# Interface swaps in an antibody Fv against a PTS sugar transporter subunit IIA

The starting design is an antibody Fv facing subunit IIA of a PTS sugar transporter from Bacillota, possibly just one domain of it. Every structure and outcome here comes from a prediction model, not from an experiment.

Target: VVAPFDGTIVTLFPTTHALGLISDNGTELLIHIGIDTVQLEGEGFEAFVKQGDRVKKGQTLVTFDLEGIKKAGFSTQIPIVVTNTADYLDIL

Starting design: VH: EVQLVESGGGLVQPGGSLRLSCAASGFTFPLYYIHWVRQAPGKGLEWVAYIWPIFGDTYYADSVKGRFTISADTSKNTAYLQMNSLRAEDTAVYYCARVNVVLLPVTWGADYWGQGTLVTVSS VL: DIQMTQSPSSLSASVGDRVTITCRASQSISDYLAWYQQKPGKAPKLLIYSASSLQSGVPSRFSGSRSGTDFTLTISSLQPEDFATYYCQQNYRPPYTFGQGTKVEIK

Modelled complex:
């Protein structure tokens, strides 16, 4: 998973399966890697950033073991939600 | 104004079931974790489960896993705790609380709690 | 699971005293720790989040600190309204466990 824009890491979940970013122009994103992957408790995920870090477009944020997620029986879909209140509701 | 209101507590026999509700208002419900936390009479706080309504993520304490199911209805801004196979040790006041995991400033603390609902499991 | 060992289980203090409560995590949790105050018959109230950040509306006599896996809640000058039970909670990984609580009583 790479940064879609220049901005700041708002939150990086300790289990590394989810993170939030805010762009320099105020777009707020929430990225969730897989479905119910909190159950993996961080196994197969590696973070390259921490909460509060400045990031540039294309910078690597998190890597994950795609085959490991599949073998554990979880979906590999990656929902991305704009968390600004109005935009968030439009994307759901 | 942020509010959380629990309901559904009562007296139930061992092996019985109850469904608790946590009605939320005044915040963007799907973005927050909703925790259930219980407190047996005269005892400390025990974390029970959470749901993240926007993604459906859930996690349960070992003491309730397989017996309790947490869910949410985002159209009603309400979380639920379905409690099955109840035991005497499940007797407690049950609180729901919200946790900010994504919106600035991110706290991970439970900043708003409901008033609690009492569940009594007794024969 | 991450165990949170809180001490002391209770203490007696007078108004104006400096009170220190400690909480130890069984493994590293970074700064993912919250402190709560609970009065009888009431829901807990968030005091400190992220180990040391003061929640809005909480008096400045409350402070939190971390040294490794040891966390401290300090009340610099105890007030009558501060007699309550205090809990720590780790927010690092589920299950999001609480400490056992510390009851602060009038001496």
């Amino acid at each position: 998973v790479v940064a879609p824009f220049d901005g700041t890491i708002v939150t990086l979940f300790p289990t590394t399966h989810a993170l939030g970013l805010i762009s320099d122009n105020g777009t707020e994103l929430l990225i969730h890697i897989g479905i119910d992957t909190v159950q993996l408790e961080g196994e197969g995920f590696e973070a390259f950033v921490k909460q509060g870090d400045r990031v540039k477009k294309g910078q690597t944020l998190v890597t994950f073991d795609l085959e490991g997620i599949k073998k554990a029986g979880f979906s590999t879909q990656i929902p991305i939600v704009v968390t600004n209140t109005a935009d968030y509701l439009d994307i759901l | 104004e942020v509010q959380l209101v629990e309901s559904g507590g009562g007296l139930v026999q061992p092996g019985g079931s109850l469904r608790l509700s946590c009605a939320a208002s005044g915040f963007t419900f799907p973005l927050y974790y909703i925790h259930w936390v219980r407190q047996a009479p005269g005892k400390g706080l025990e974390w029970v489960a959470y749901i993240w309504p926007i993604f459906g993520d859930t996690y349960y304490a070992d003491s309730v896993k397989g017996r309790f199911t947490i869910s949410a209805d985002t159209s009603k801004n309400t979380a639920y705790l379905q409690m099955n196979s109840l035991r005497a040790e499940d007797t407690a006041v049950y609180y729901c609380a919200r946790v900010n995991v994504v919106l600035l400033p991110v706290t991970w603390g439970a900043d708003y709690w409901g008033q609690g609902t009492l569940v009594t499991v007794s024969s | 699971d991450i165990q949170m060992t809180q001490s002391p289980s209770s203490l007696s203090a007078s108004v104006g005293d400096r009170v220190t409560i400690t909480c130890r995590a069984s493994q590293s949790i970074s700064d993912y720790l919250a402190w709560y105050q609970q009065k009888p018959g009431k829901a807990p109230k968030l005091l400190i989040y992220s180990a040391s950040s003061l929640q809005s509306g909480v008096p400045s006599r409350f402070s939190g600190s971390r040294s490794g896996t040891d966390f401290t809640l300090t009340i610099s000058s105890l007030q009558p309204e501060d007699f309550a039970t205090y809990y720590c909670q780790q927010n690092y990984r589920p299950p999001y466990t609480f400490g056992q609580g510390t009851k602060v009583e009038i001496k």

Numbering runs sequentially along each chain. HC and LC mark the binder's heavy and light chains, and unmarked residues belong to the target.

In CDR-H2, HC Trp52, HC Ile54 and HC Phe55 cover a largely hydrophobic patch that includes Phe13, Ala18, Leu30 and Val81. Beside it, HC Asp57 hydrogen-bonds to His17 and His32, despite lying near the like-charged Asp36. CDR-H3 lies along Val10 to Pro14, while the light chain meets Pro14, Thr15 and Glu41. Each variant is compared with the parent sequence, the best design so far.

## HC D57L/Y59K/V106A

This variant comes out far behind in the prediction. Leucine cannot make HC Asp57's hydrogen bonds to the histidines, lysine replaces a ring that met Gln39 and Glu41, and alanine offers Thr11 less surface. No reliable pose emerges, so the cause remains uncertain.

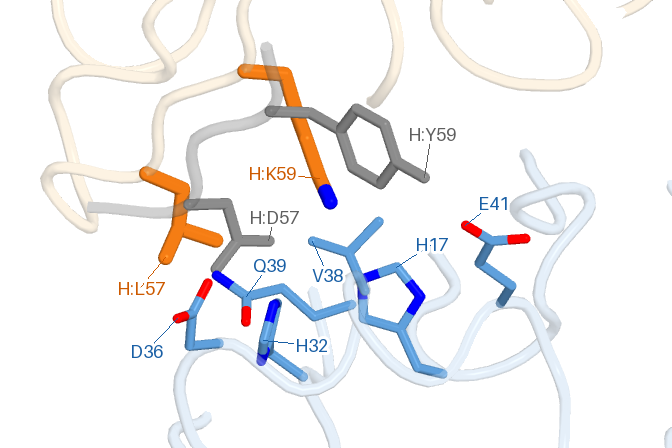
HC D57L/Y59K near His17, His32, Gln39 and Glu41, with old side chains gray, new ones orange and target residues blue. Each close-up shows one of several predicted models, with close polar atoms joined by dashes; the text goes by what most predictions agree on, which may be fewer bonds.

## HC Y33E/T58M

The pair is predicted to improve binding and becomes the parent sequence. HC Glu33 only grazes Phe13, where tyrosine packed, and HC Met58 keeps the backbone hydrogen bond to Gln39. HC Trp52 loses Leu30 and His32, so the contacts do not explain the gain.

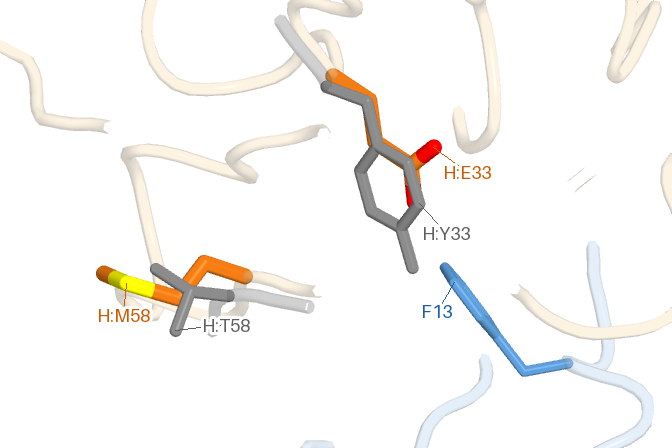
HC Y33E/T58M, shown with Phe13.

## HC V102T/V106I/W108R/A110M

By the model, this variant is less likely to bind. HC Arg108 hydrogen-bonds to Thr11 but gives up tryptophan's packing on Phe13 and Pro14 and its bond to Gln51. Hydrogen bonds from HC Val101 to Thr11 and LC Tyr32 to Leu12 also disappear. These losses probably outweigh HC Ile106's added contact with Val10.

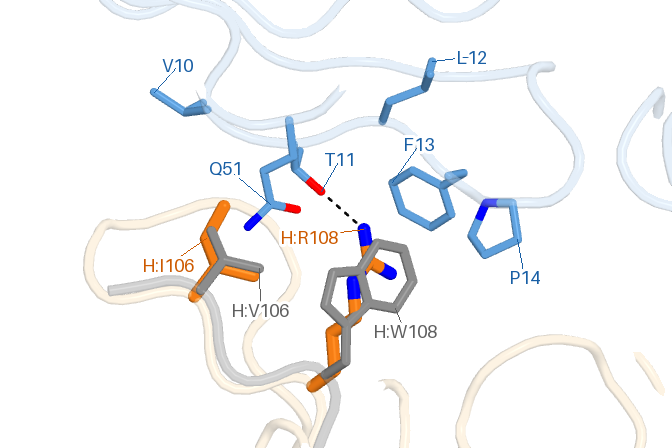
HC V106I/W108R beside Val10 to Pro14 and Gln51.

## HC M58Q/V106Y/W108T and LC R93P

The prediction puts this combination far behind. HC Thr108 has no stable contact, and HC Tyr106 trades Thr11 for Val10. Proline cannot donate LC Arg93's hydrogen bonds to the backbone of Pro14 and Glu41. Both chains thus loosen around Pro14, a plausible cause.

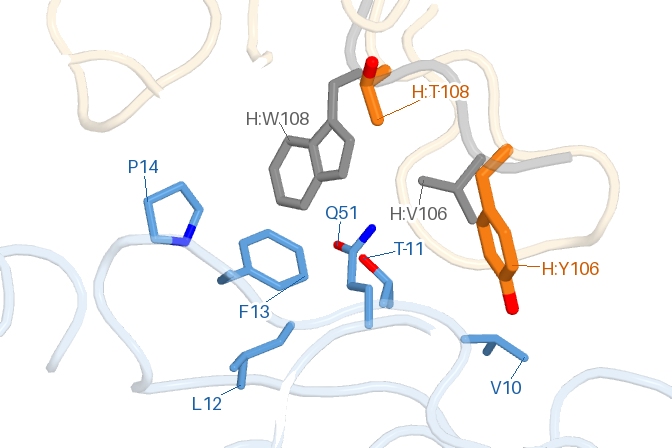
HC V106Y/W108T with Val10 to Pro14 and Gln51.

## HC V101P/V102S/W108D and LC R93L

These swaps are predicted to impair binding. HC Pro101 still packs on Phe13 but, lacking an amide hydrogen, loses the backbone bond to Thr11. HC Ser102 keeps Leu30. Small, charged HC Asp108 makes no lasting contact, and LC Leu93 cannot replace arginine's hydrogen bonds.

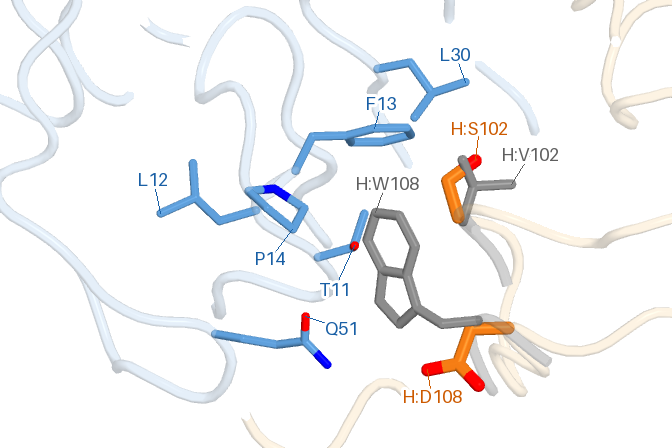
HC V102S/W108D near Phe13, Pro14 and Leu30.

## HC L31F/F55M/V106I

This variant falls behind in the prediction. HC Phe31 adds Ala86, HC Ile106 adds Val10, and HC Met55 keeps all of phenylalanine's partners. Elsewhere, HC Trp52 exchanges Ala18 for Leu30 and HC Val101 loses its bond to Thr11, so the bulkier residues may disturb their neighbours.

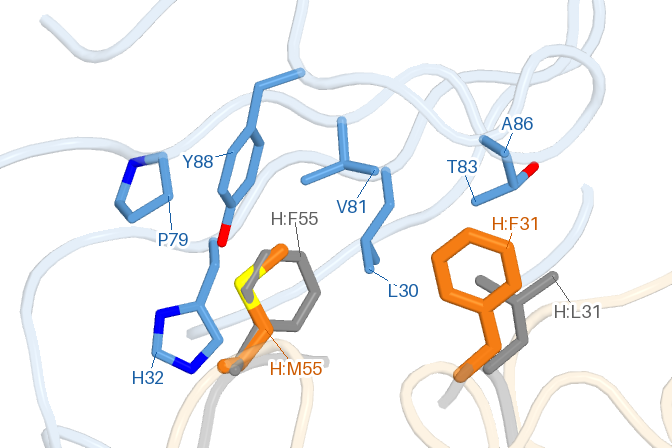
HC L31F/F55M facing Leu30, His32, Val81 and Thr83.

## HC E33W/M58Q and LC Y92M

The model rates this variant less likely to bind. HC Trp33 restores packing on Phe13, HC Gln58 keeps the backbone bond to Gln39, and LC Met92 still meets Pro14. HC Trp52 even regains Leu30 and His32, leaving the setback unexplained.

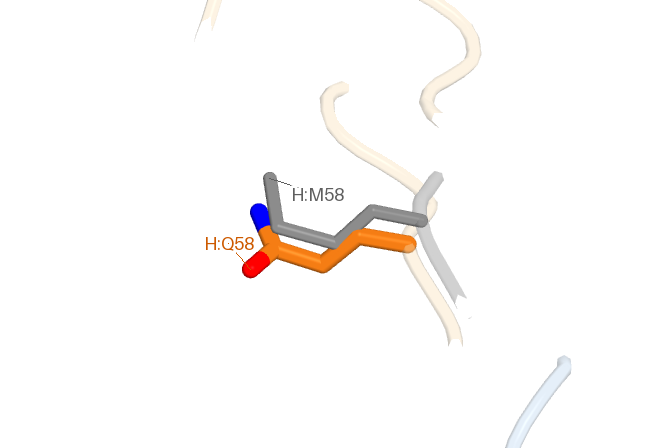
HC M58Q, with no target residue close enough to draw.

## HC E33D/F55P

Predicted binding worsens. The shorter HC Asp33 no longer reaches Phe13, and HC Pro55 and HC Ile54 both lose Val81. HC Val101's bond to Thr11 goes too. Small, rigid proline may suit this hydrophobic patch poorly.

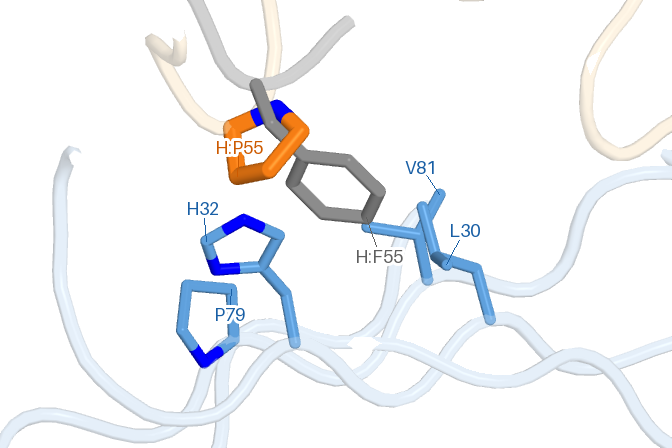
HC F55P against Leu30, His32, Pro79 and Val81.

## HC Y50F/F55V/D57E/Y59F

The prediction is about level, and the parent sequence stays. HC Val55 loses Leu30 and Val81, while HC Phe59 lacks the hydroxyl that bonded to Glu41. The longer HC Glu57 keeps both histidine bonds and adds others to the backbone of Asp36, Thr37 and Val38, perhaps offsetting those losses.

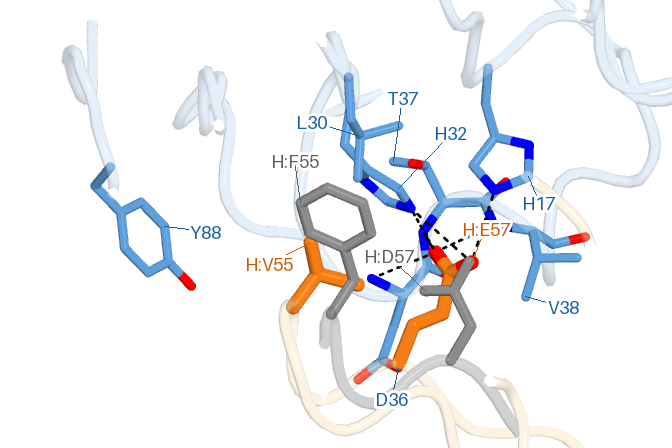
HC F55V/D57E near His17, Leu30, His32 and Asp36 to Val38.

## HC F55L/G56N/Y59W and LC R93K

This set comes out behind in the prediction. HC Leu55 misses Val81, and HC Asn56 only brushes Asp36. HC Trp59 packs more widely but loses the hydrogen bond to Glu41. LC Lys93 keeps the charge without the backbone bonds, suggesting that arginine's forked, hydrogen-donating tip matters.

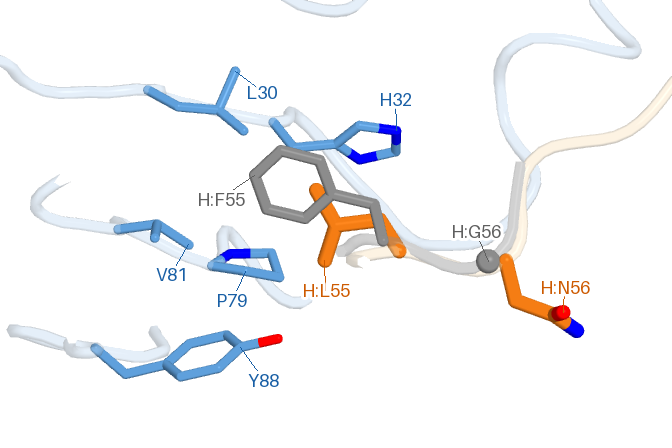
HC F55L/G56N beside Leu30, His32, Pro79 and Val81.

## HC L31F/I54V/F55M

Predicted binding is essentially unchanged, so these swaps are not kept. HC Val54 and HC Met55 preserve their predecessors' contacts, and HC Phe31 adds Val81. The patch seems to tolerate this exchange of hydrophobic shapes.

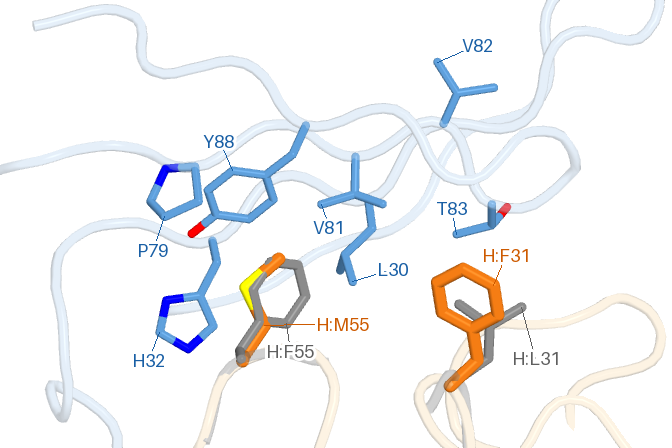
HC L31F/F55M with Leu30, His32, Val81 and Thr83.

## HC F55M/L103S/A110F

This variant comes out ahead in the prediction and is the new parent sequence. HC Met55 holds Leu30, His32 and Val81 but drops Pro79. HC Trp52 regains Leu30 and His32, and HC Val106 reaches Gln51, although LC Tyr32 loses its bond to Leu12. HC Ser103 hardly meets the target and HC Phe110 has no stable contact, so they may act through loop shape. No single swap can be credited.

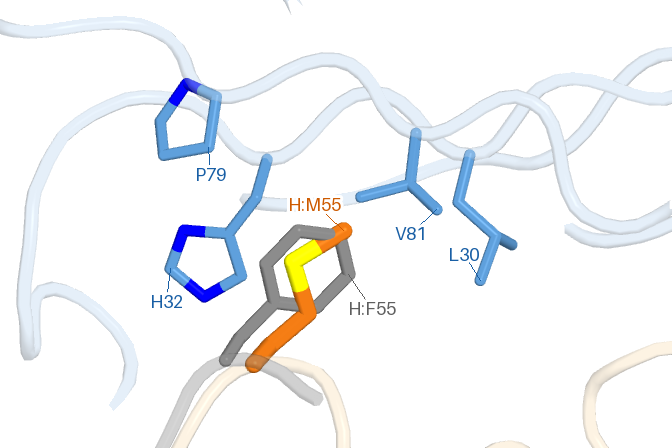
HC F55M among Leu30, His32, Pro79 and Val81.

## HC W52F/D57S and LC R93T/P94F

By the model, this variant is far less likely to bind, and no dependable pose results. The swaps shrink the ring spanning Phe13, Ala18, Leu30 and His32, remove the acid facing the histidines, and replace LC Arg93. Any of these could be responsible.

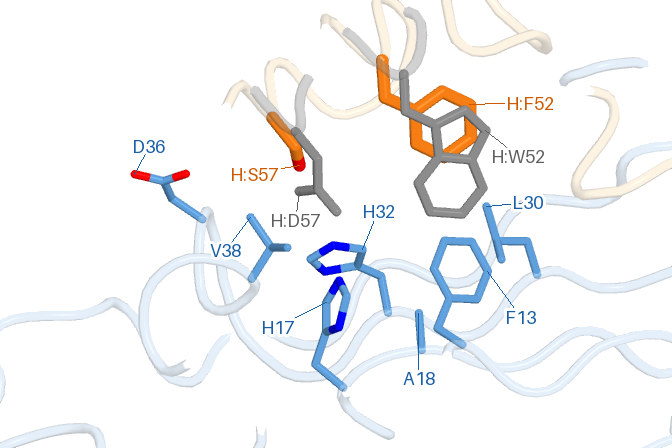
HC W52F/D57S near Phe13, His17, Ala18, Leu30 and His32.

## HC L31F and LC S53N

The prediction scarcely moves, and the parent sequence is retained. HC Phe31 rests on Thr83 just as leucine did, and LC Asn53, like serine, has no stable target contact.

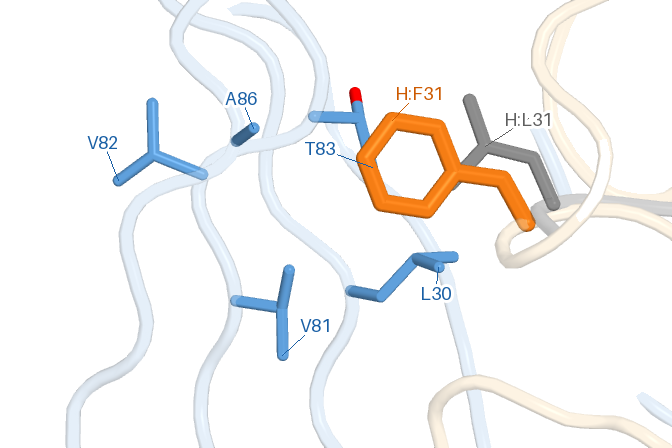
HC L31F near Val81, Thr83 and Ala86.

## HC L31F/Y50E/V106I/T107I

These swaps are predicted to improve binding and all carry forward. HC Phe31 stays on Thr83, and HC Ile106 keeps packing on Val10, Thr11 and Gln51 but loses a backbone bond to Gln51. HC Glu50 only skims Val38, and HC Ile107 has no lasting contact. HC Met58 gains a backbone bond to Asp36, while HC Trp108 loses Thr11, Leu12 and Gln51. These mixed changes do not clearly explain the gain.

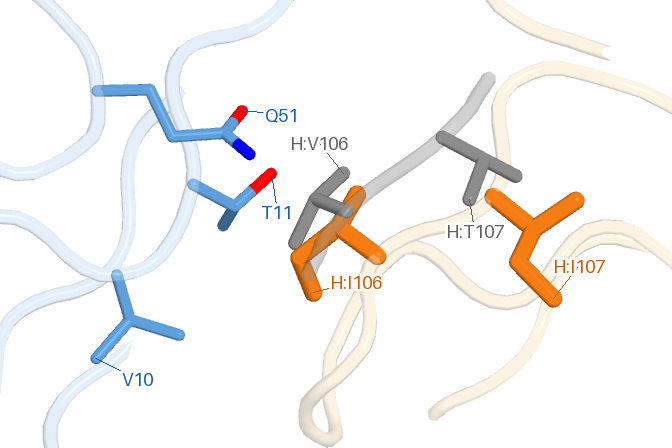
HC V106I/T107I beside Val10, Thr11 and Gln51.

## HC I106L/W108L and LC N91A/R93P

This variant lands far behind in the prediction. HC Leu106 keeps only Thr11, HC Leu108 keeps only Pro14, and LC Pro93 forfeits arginine's hydrogen bonds. Farther away, HC Asp57 loses His17 and HC Tyr59 loses its bond to Glu41, suggesting that the whole Fv shifts.

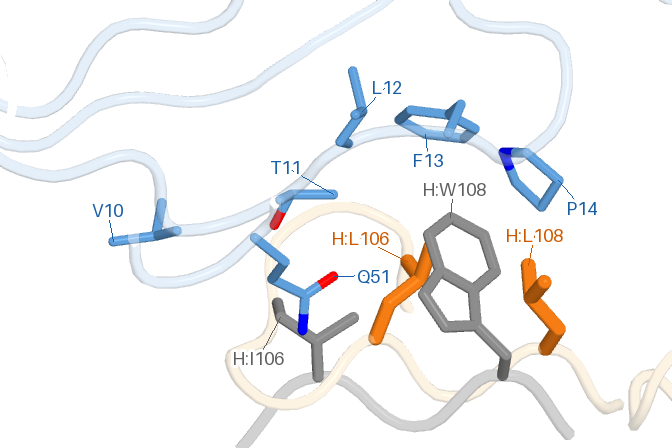
HC I106L/W108L along Val10 to Pro14, with Gln51.

## The final design

The best design carries HC L31F/Y33E/Y50E/F55M/T58M/L103S/V106I/T107I/A110F and the original light chain. It comes out far ahead of the start in the prediction, with a confidently modelled interface.

Final sequence: VH: EVQLVESGGGLVQPGGSLRLSCAASGFTFPFYEIHWVRQAPGKGLEWVAEIWPIMGDMYYADSVKGRFTISADTSKNTAYLQMNSLRAEDTAVYYCARVNVVSLPIIWGFDYWGQGTLVTVSS VL: DIQMTQSPSSLSASVGDRVTITCRASQSISDYLAWYQQKPGKAPKLLIYSASSLQSGVPSRFSGSRSGTDFTLTISSLQPEDFATYYCQQNYRPPYTFGQGTKVEIK

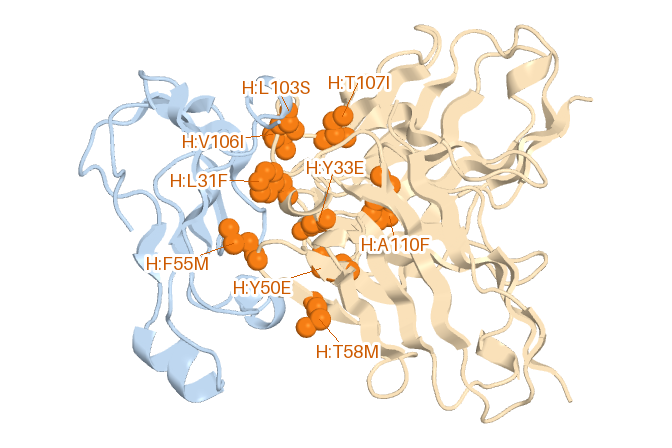
The final complex, with the target pale blue, the binder pale orange and side chains that differ from the start as orange spheres.

## What this target wants from a binder

The predictions favor hydrophobic cover over Phe13, Ala18, Leu30 and Val81, supplied by HC Trp52, an aliphatic residue at HC 54, and methionine or phenylalanine at HC 55. They favor an acid at HC 57 facing His17 and His32, with HC Tyr59 bonding to Glu41.

Along Val10 to Pro14, they favor HC Val101 with its backbone bond to Thr11, valine or isoleucine at HC 106, and the broad ring of HC Trp108. LC Arg93 links the backbones of Pro14 and Glu41.

The predictions argue against removing the acid at HC 57, replacing HC Trp108 or LC Arg93, and placing proline at HC 55 or HC 101. Every such variant falls behind, though always alongside other swaps, so these preferences are inferences. Extra contacts alone do not ensure better predicted binding.